The target is the cell division protein BolA from Gammaproteobacteria.

Target sequence: MNKPEIAPIDHADITQRIVEQLPGAEVDVEGEDCNATVTVISDRFEGLASVKRQQMVLAGFADVLASGRLHALSVKPYTLAEWNERHTNLVQISL

Starting antibody Fv, numbered sequentially along each chain: VH: QVQLQQSGPGLVKPSGTLSLTCAVSGASIDIYDYLSWVRQSPGRGLEWIGGINLLGNTNYSPSLKSRVTMSVDQPKNQFSLHLTSVTAADTAVYYCARRRITRNYWGQGTLVTVSS VL: DIQLTQSPSSLSVSVGDRVTITCRASQAIEDLLAWYQQKPGKAPKLLLYAASSLKSGVPSRFSGSGSGTDFTLTISSLQPEDFATYYCQHESYLWFFGGGTKVEIK

Predicted structure:
């Protein structure tokens, strides 16, 4: 270890920040240390491209990315309809 | 914090109905949950029985579909499995499971023996 | 229906070995593939989801790769606690499991 580590952002704080940006979103946080992956389900993503959806989620994390409390945040954004369709085996059904 | 507690009889007579209930504590069942039953015969692999959510997805394994019913009781925060016309081939450990996005929760397992 | 074929069905390995388990789907399933670990008498434990995403609390020696039809679980340096049976699972609302791979420690 080259220098003392700053305490990583906890998963509850990550969730809270996302819900503040996207009221009503359902959020699931995975990861260890300073790296996290979030799956975010929000109908506010409807009609938006992936880059815009990611920007909406990341808007609340500038300070913790700058301080190193969060090194990387991977975002998997869906609407509820997209999430449901992805897991529905309509392709017995060749998705 | 979230726990799945299974209940139901561990012994069922042939031709009878296997009935199990899974109670969820620490969270409410809602539209983001997919609720499943899985079984495992002694010394064998995992076999999915069926799954259900509150968005109209109710799915049963093709091999069991004619004998399986699942239901959700939201007021009691429970979901249930009924398997009719059981035989010795239905002897297995039965698990309930809850999937919420990437979060995956399993009940403790219930050995159900089908025997005269 | 999706058929998942795991291989091998069993392995005898030593601590420190690199372990590779494969799962082949009968149709393309994108990255909708999970890996579970099961120890005797216990419920399965989810290790990886979306083919390669590691669940929190799972050691980094576990990794997954693949998309479409061919998927791999790798344990980079087997530990004594990794003795278990491993299952792949299609992550749609139809939870079809592979047949399992029993990893036995010599």

All structures and binding effects described here are computed, not measured.

The first mutant combines heavy R103K with light S92A and Y93I, and predicted affinity rises. In CDR-H3, heavy Arg103 forms salt bridges with target Glu26 and Asp28; lysine instead pairs with target Asp28 and Glu30 and hydrogen-bonds to the Val29 backbone. In CDR-L3, light Ile93 keeps the backbone hydrogen bond to target His87 but gives up tyrosine's other contacts, while light Ala92 stays peripheral. No replacement can be credited alone, and all three enter the incumbent, the best design so far.

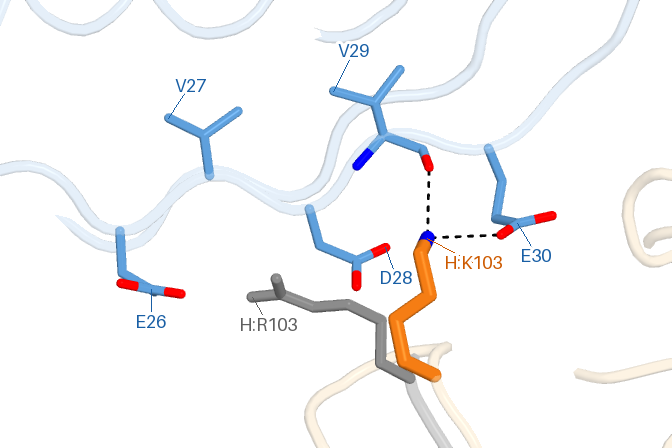
Heavy R103K beside target Glu26 to Glu30, with the old side chain gray, the new one orange and target residues blue. Each close-up shows one of several predicted models, with close polar atoms joined by dashes; the text follows the consensus of the predictions, so the two can differ.

With heavy Y32D and light S56I, predicted affinity falls sharply. Heavy Tyr32 rests against target Glu26, Ile41 and Leu80, and light Ser56 hydrogen-bonds to target Glu30 and Gly31. The mutant cannot be placed reliably, but aspartate plausibly repels target Glu26, and isoleucine lacks serine's hydroxyl.

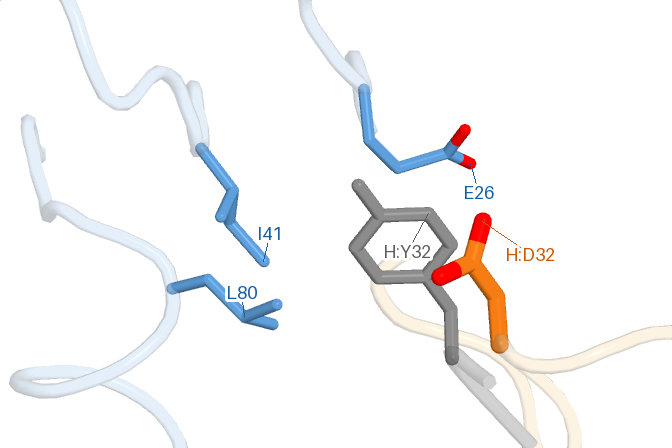
Heavy Y32D laid onto the incumbent's pose, near target Glu26, Ile41 and Leu80.

Heavy L55K and R100H with light I93F are predicted to be strongly deleterious. In the incumbent, heavy Arg100 pairs with target Glu26, heavy Leu55 grazes target Leu80 and Asn84, and light Ile93 bonds through its backbone. Losing the salt bridge is one possible cause, though no dependable model of the complex emerges.

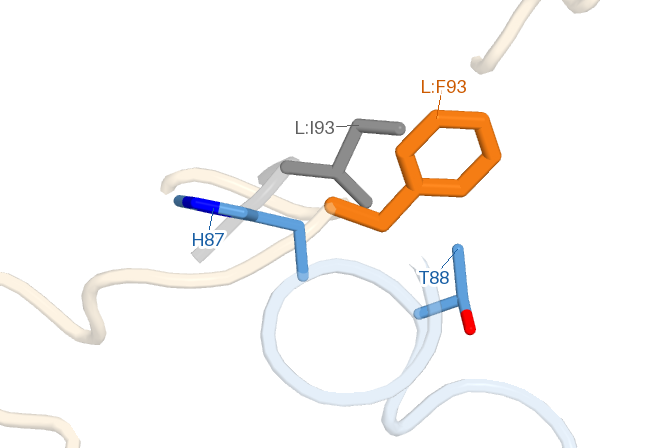
Light I93F with target His87 and Thr88.

The light Y49I, S53D and S56L mutant underperforms badly in silico. Light Asp53 gains a salt bridge to target Lys76, but light Ile49 loses tyrosine's packing against target Glu30. Light Leu56 lies against target Glu32 and retains only the backbone hydrogen bond to Glu30. The losses apparently outweigh the new charge pair.

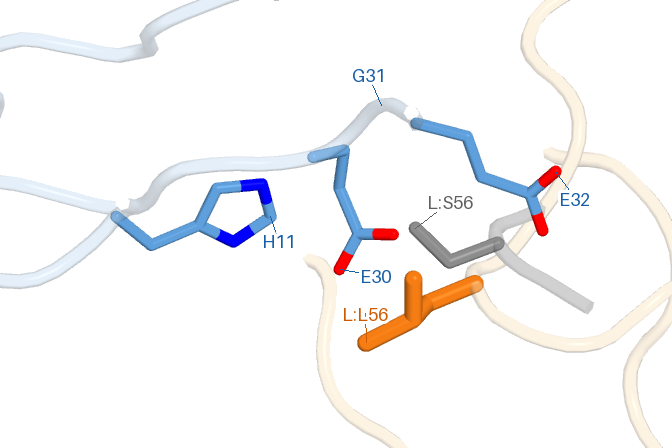
Light S56L with target His11, Glu30, Gly31 and Glu32.

Heavy N59E with light E91D is predicted to be beneficial, and both replacements join the incumbent. Heavy position 59 has no stable target contact before or after, and either acid at light 91 only brushes target His87. The contacts do not explain the gain.

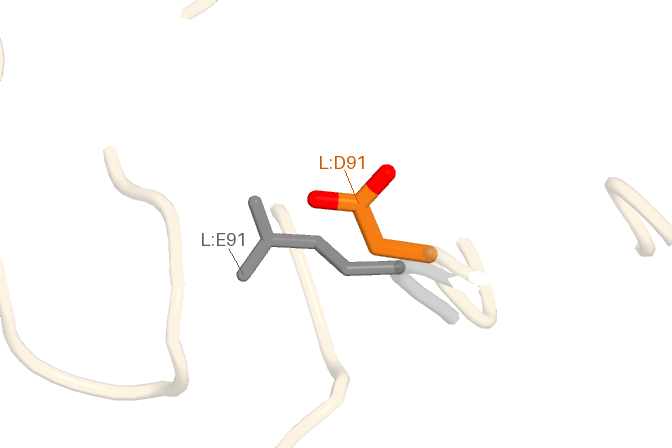
Light E91D, with no target residue near enough to draw.

Predicted affinity drops steeply for heavy Y32R and I101V with light D91Q. Heavy Ile101 sits against target Asp28, Thr39, Ile41 and Trp83, sharing Ile41 with heavy Tyr32, whereas light Asp91 is marginal. Changing both heavy residues may disrupt this packing, although the mutant's binding mode is uncertain.

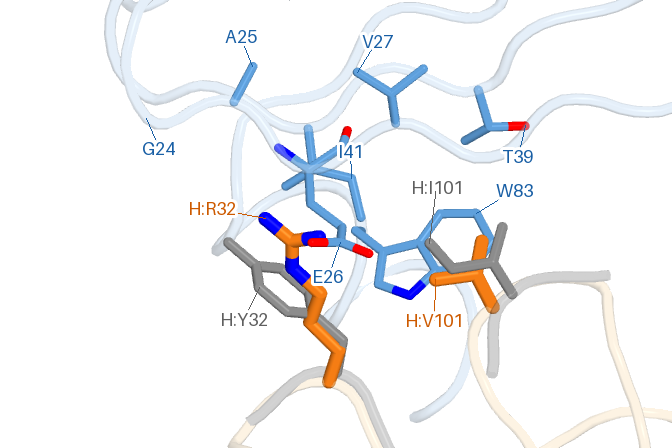
Heavy I101V and Y32R laid onto the incumbent's pose, near target Glu26, Thr39, Ile41 and Trp83.

Heavy Y32L and N57H with light Y49P underperform by a wide margin in silico. Heavy Leu32 still meets target Glu26 but not Ile41 or Leu80, suggesting that the ring's reach matters. Heavy His57 loses a faint contact with target Asn84 and Thr88, and light Pro49 leaves target Glu30. Packing elsewhere loosens too, including heavy Leu55 against target Leu80.

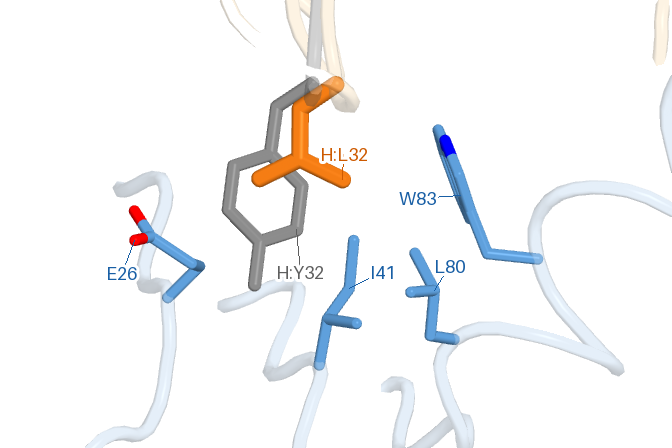
Heavy Y32L with target Glu26, Ile41, Leu80 and Trp83.

Together, heavy I31L, I101V and T102V are predicted to be highly deleterious. Heavy Ile31 only skims target Leu80, but heavy Thr102 hydrogen-bonds to target Asp28 and Glu30. Valine has threonine's shape without its hydroxyl, so it probably suits these acids poorly, and heavy Val101 offers less bulk for packing. No trustworthy pose is available to check either idea.

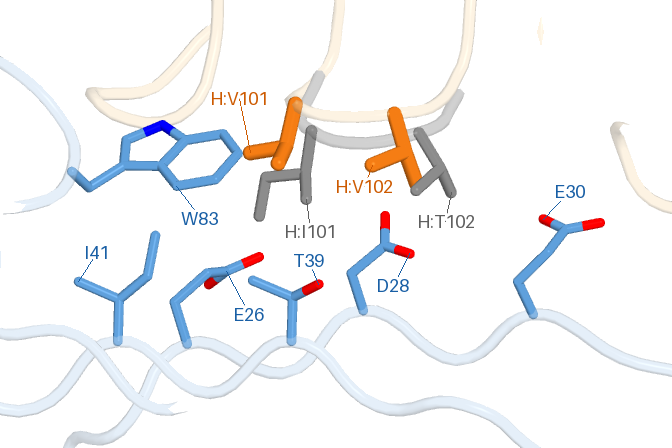
Heavy I101V and T102V laid onto the incumbent's pose, near target Asp28, Glu30, Thr39, Ile41 and Trp83.

Heavy I31E, Y32Q and N57G bring a large fall in predicted affinity. Of the original residues, only heavy Tyr32 makes substantial target contact, so its lost ring is the likeliest cause. The mutant's placement is again unresolved.

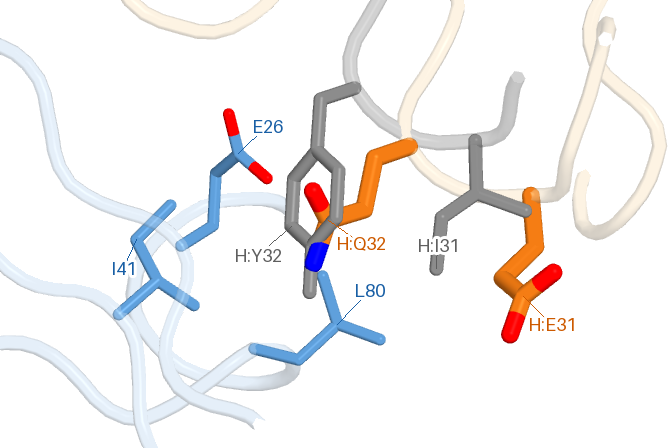
Heavy Y32Q and I31E with target Glu26, Ile41 and Leu80.

The heavy L55Q and I101V mutant greatly underperforms the incumbent in silico. Heavy Gln55 trades packing against target Leu80 and Asn84 for a hydrogen bond to Asn84. Heavy Val101, one carbon smaller than isoleucine, no longer reaches target Ile41. Both remove nonpolar contact, which new packing between light Glu30 and target Leu90 seems unable to offset.

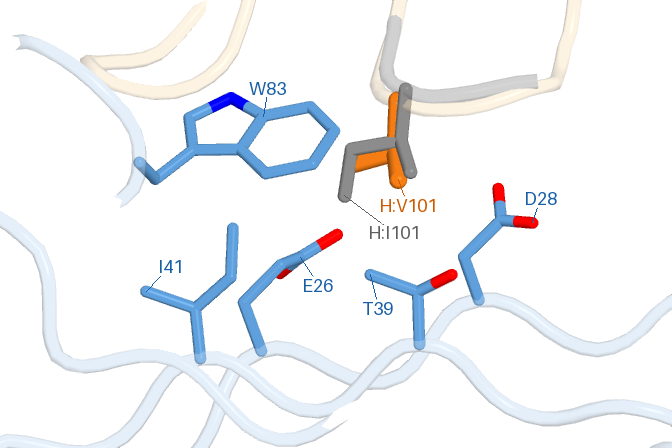
Heavy I101V with target Glu26, Asp28, Thr39, Ile41 and Trp83.

Light Q27V and H90M raise predicted affinity, and this mutant becomes the incumbent. Light Met90 in CDR-L3 settles against target Leu90, a nonpolar match that histidine did not make, while light Val27 remains at the fringe of target Ile93. Elsewhere, heavy Tyr34 and Asn53 gain hydrogen bonds to target Asn84, and heavy Tyr34 meets target His87, though heavy Thr102 loses its bond to target Glu30. The benefit may thus be partly indirect.

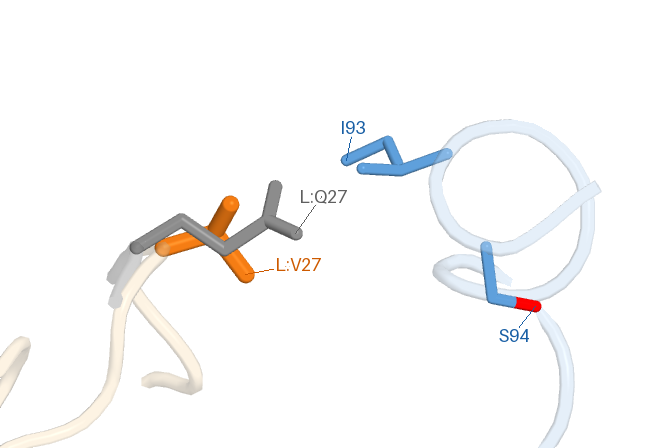
Light Q27V with target Ile93 and Ser94.

Heavy R100H with light S53N and M90H lowers predicted affinity. Heavy His100, shorter than arginine and mostly uncharged, loses the salt bridge to target Glu26, which now lies near the like charge of heavy Asp30. Light His90 scarcely reaches target Leu90, and heavy Tyr34 releases target Asn84 and His87. Light Asn53 does add a hydrogen bond to target Lys76.

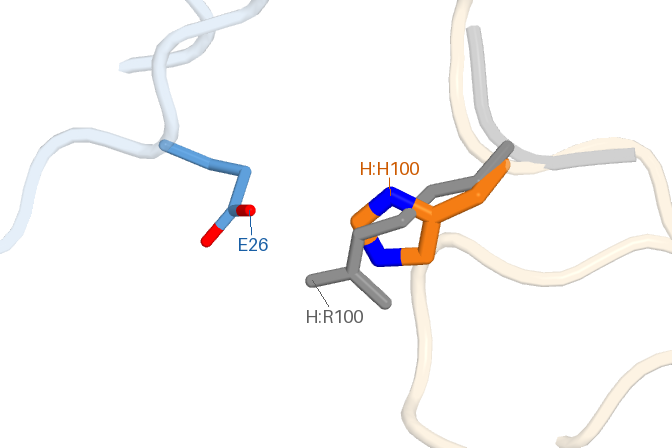
Heavy R100H with target Glu26.

When only heavy R100H and light M90H are made, predicted affinity falls far below the incumbent's. The bridge to target Glu26 and the packing against target Leu90 disappear again. This mutant differs from the previous one only in keeping light Ser53, so asparagine's bond to target Lys76 may have cushioned that loss.

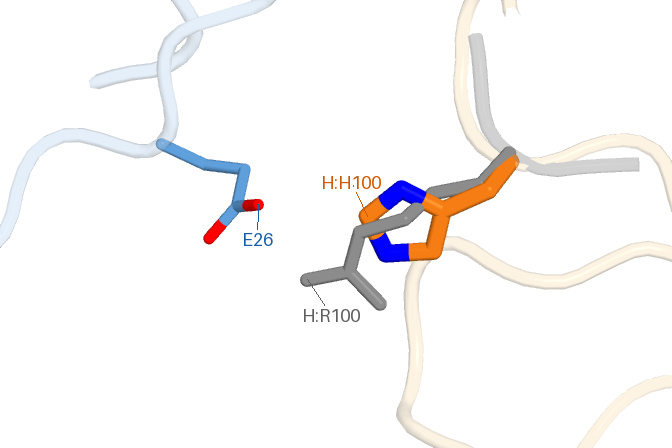
Heavy R100H beside target Glu26.

Heavy R100T with light I29L and Y49F is predicted to be severely deleterious. Heavy Thr100 cannot form a salt bridge with target Glu26, light Leu29 withdraws from target Leu90, and heavy Tyr34 and Asn53 lose their bonds to target Asn84. Closer contact with target Glu30, through light Phe49 and heavy Thr102, appears insufficient to compensate.

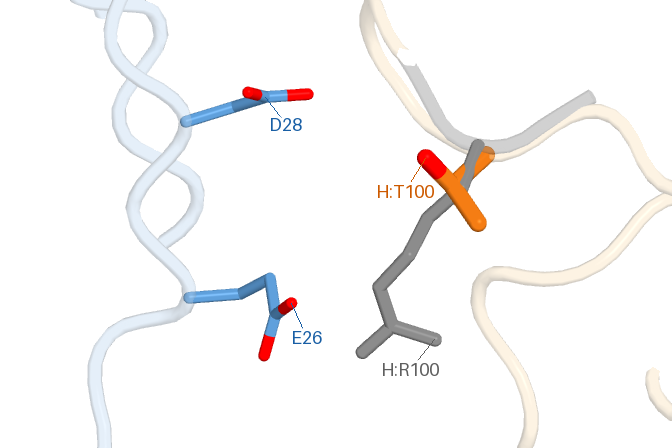
Heavy R100T with target Glu26 and Asp28.

The heavy R100H and light S53N pair underperforms in silico. Light Asn53 bonds to target Lys76, but the bridge to target Glu26 goes, as do the bonds from heavy Tyr34 and Asn53 to target Asn84. Since light Met90 is retained here, the missing arginine looks like a cost in itself.

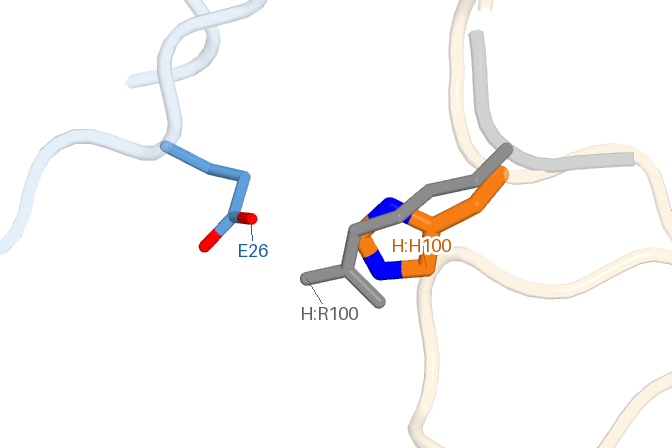
Heavy R100H shown with target Glu26.

For light D31W and F96S, predicted affinity falls. Light Asp31 in CDR-L1 forms a salt bridge with target Arg86, which tryptophan merely grazes, and light Ser96 loses a slight contact with target Ser94. Heavy Tyr34 and Asn53 also release target Asn84. Extra packing elsewhere, against target Leu80, Leu90 and Val91, seemingly does not repay these losses.

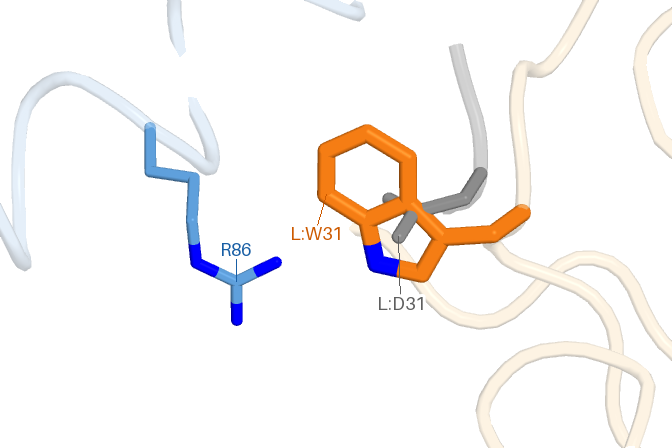
Light D31W with target Arg86.

The best design overall is the incumbent formed by light Q27V and H90M, which also carries heavy N59E and R103K and light E91D, S92A and Y93I. It far outperforms the starting Fv in silico, and its interface is modelled with confidence.

Final sequence: VH: QVQLQQSGPGLVKPSGTLSLTCAVSGASIDIYDYLSWVRQSPGRGLEWIGGINLLGNTEYSPSLKSRVTMSVDQPKNQFSLHLTSVTAADTAVYYCARRRITKNYWGQGTLVTVSS VL: DIQLTQSPSSLSVSVGDRVTITCRASVAIEDLLAWYQQKPGKAPKLLLYAASSLKSGVPSRFSGSGSGTDFTLTISSLQPEDFATYYCQMDAILWFFGGGTKVEIK

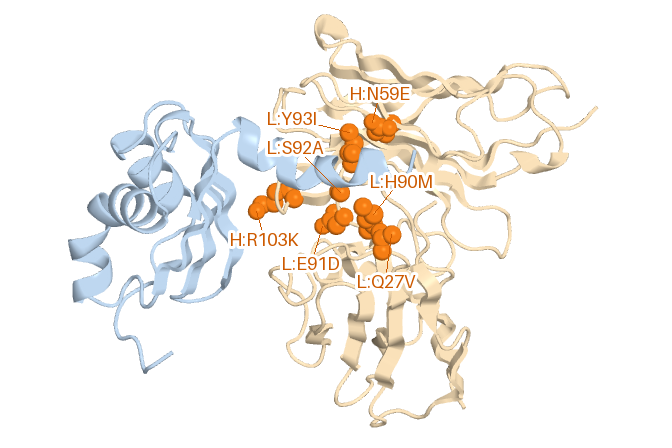
The whole final complex, with the target pale blue, the binder pale orange and side chains that differ from the start as orange spheres.

The predictions favor a binder that meets the target's acidic strand, Glu26 to Glu32, with positive charges and hydroxyls: heavy Arg100, Thr102 and Lys103, and light Lys55 and Ser56. Beside it, the target patch of Ile41, Leu80 and Trp83 appears to want an aromatic ring at heavy 32, isoleucine at heavy 101 and leucine at heavy 55. Along the target's helical end, the favored design offers Asn84 hydrogen bonds from heavy Tyr34, Asn53 and Asn57, and pairs target Arg86 with light Asp31. It also holds target His87 through the backbone of light Ile93 and covers target Leu90 with nonpolar light Ile29 and Met90.

The predictions disfavor shrinking the packing residues or making them polar, removing the charge at heavy 100 or light 31, and exchanging the hydroxyls near target Glu30 for aliphatic groups. Because every mutant carries several replacements, these single-position preferences remain inferences.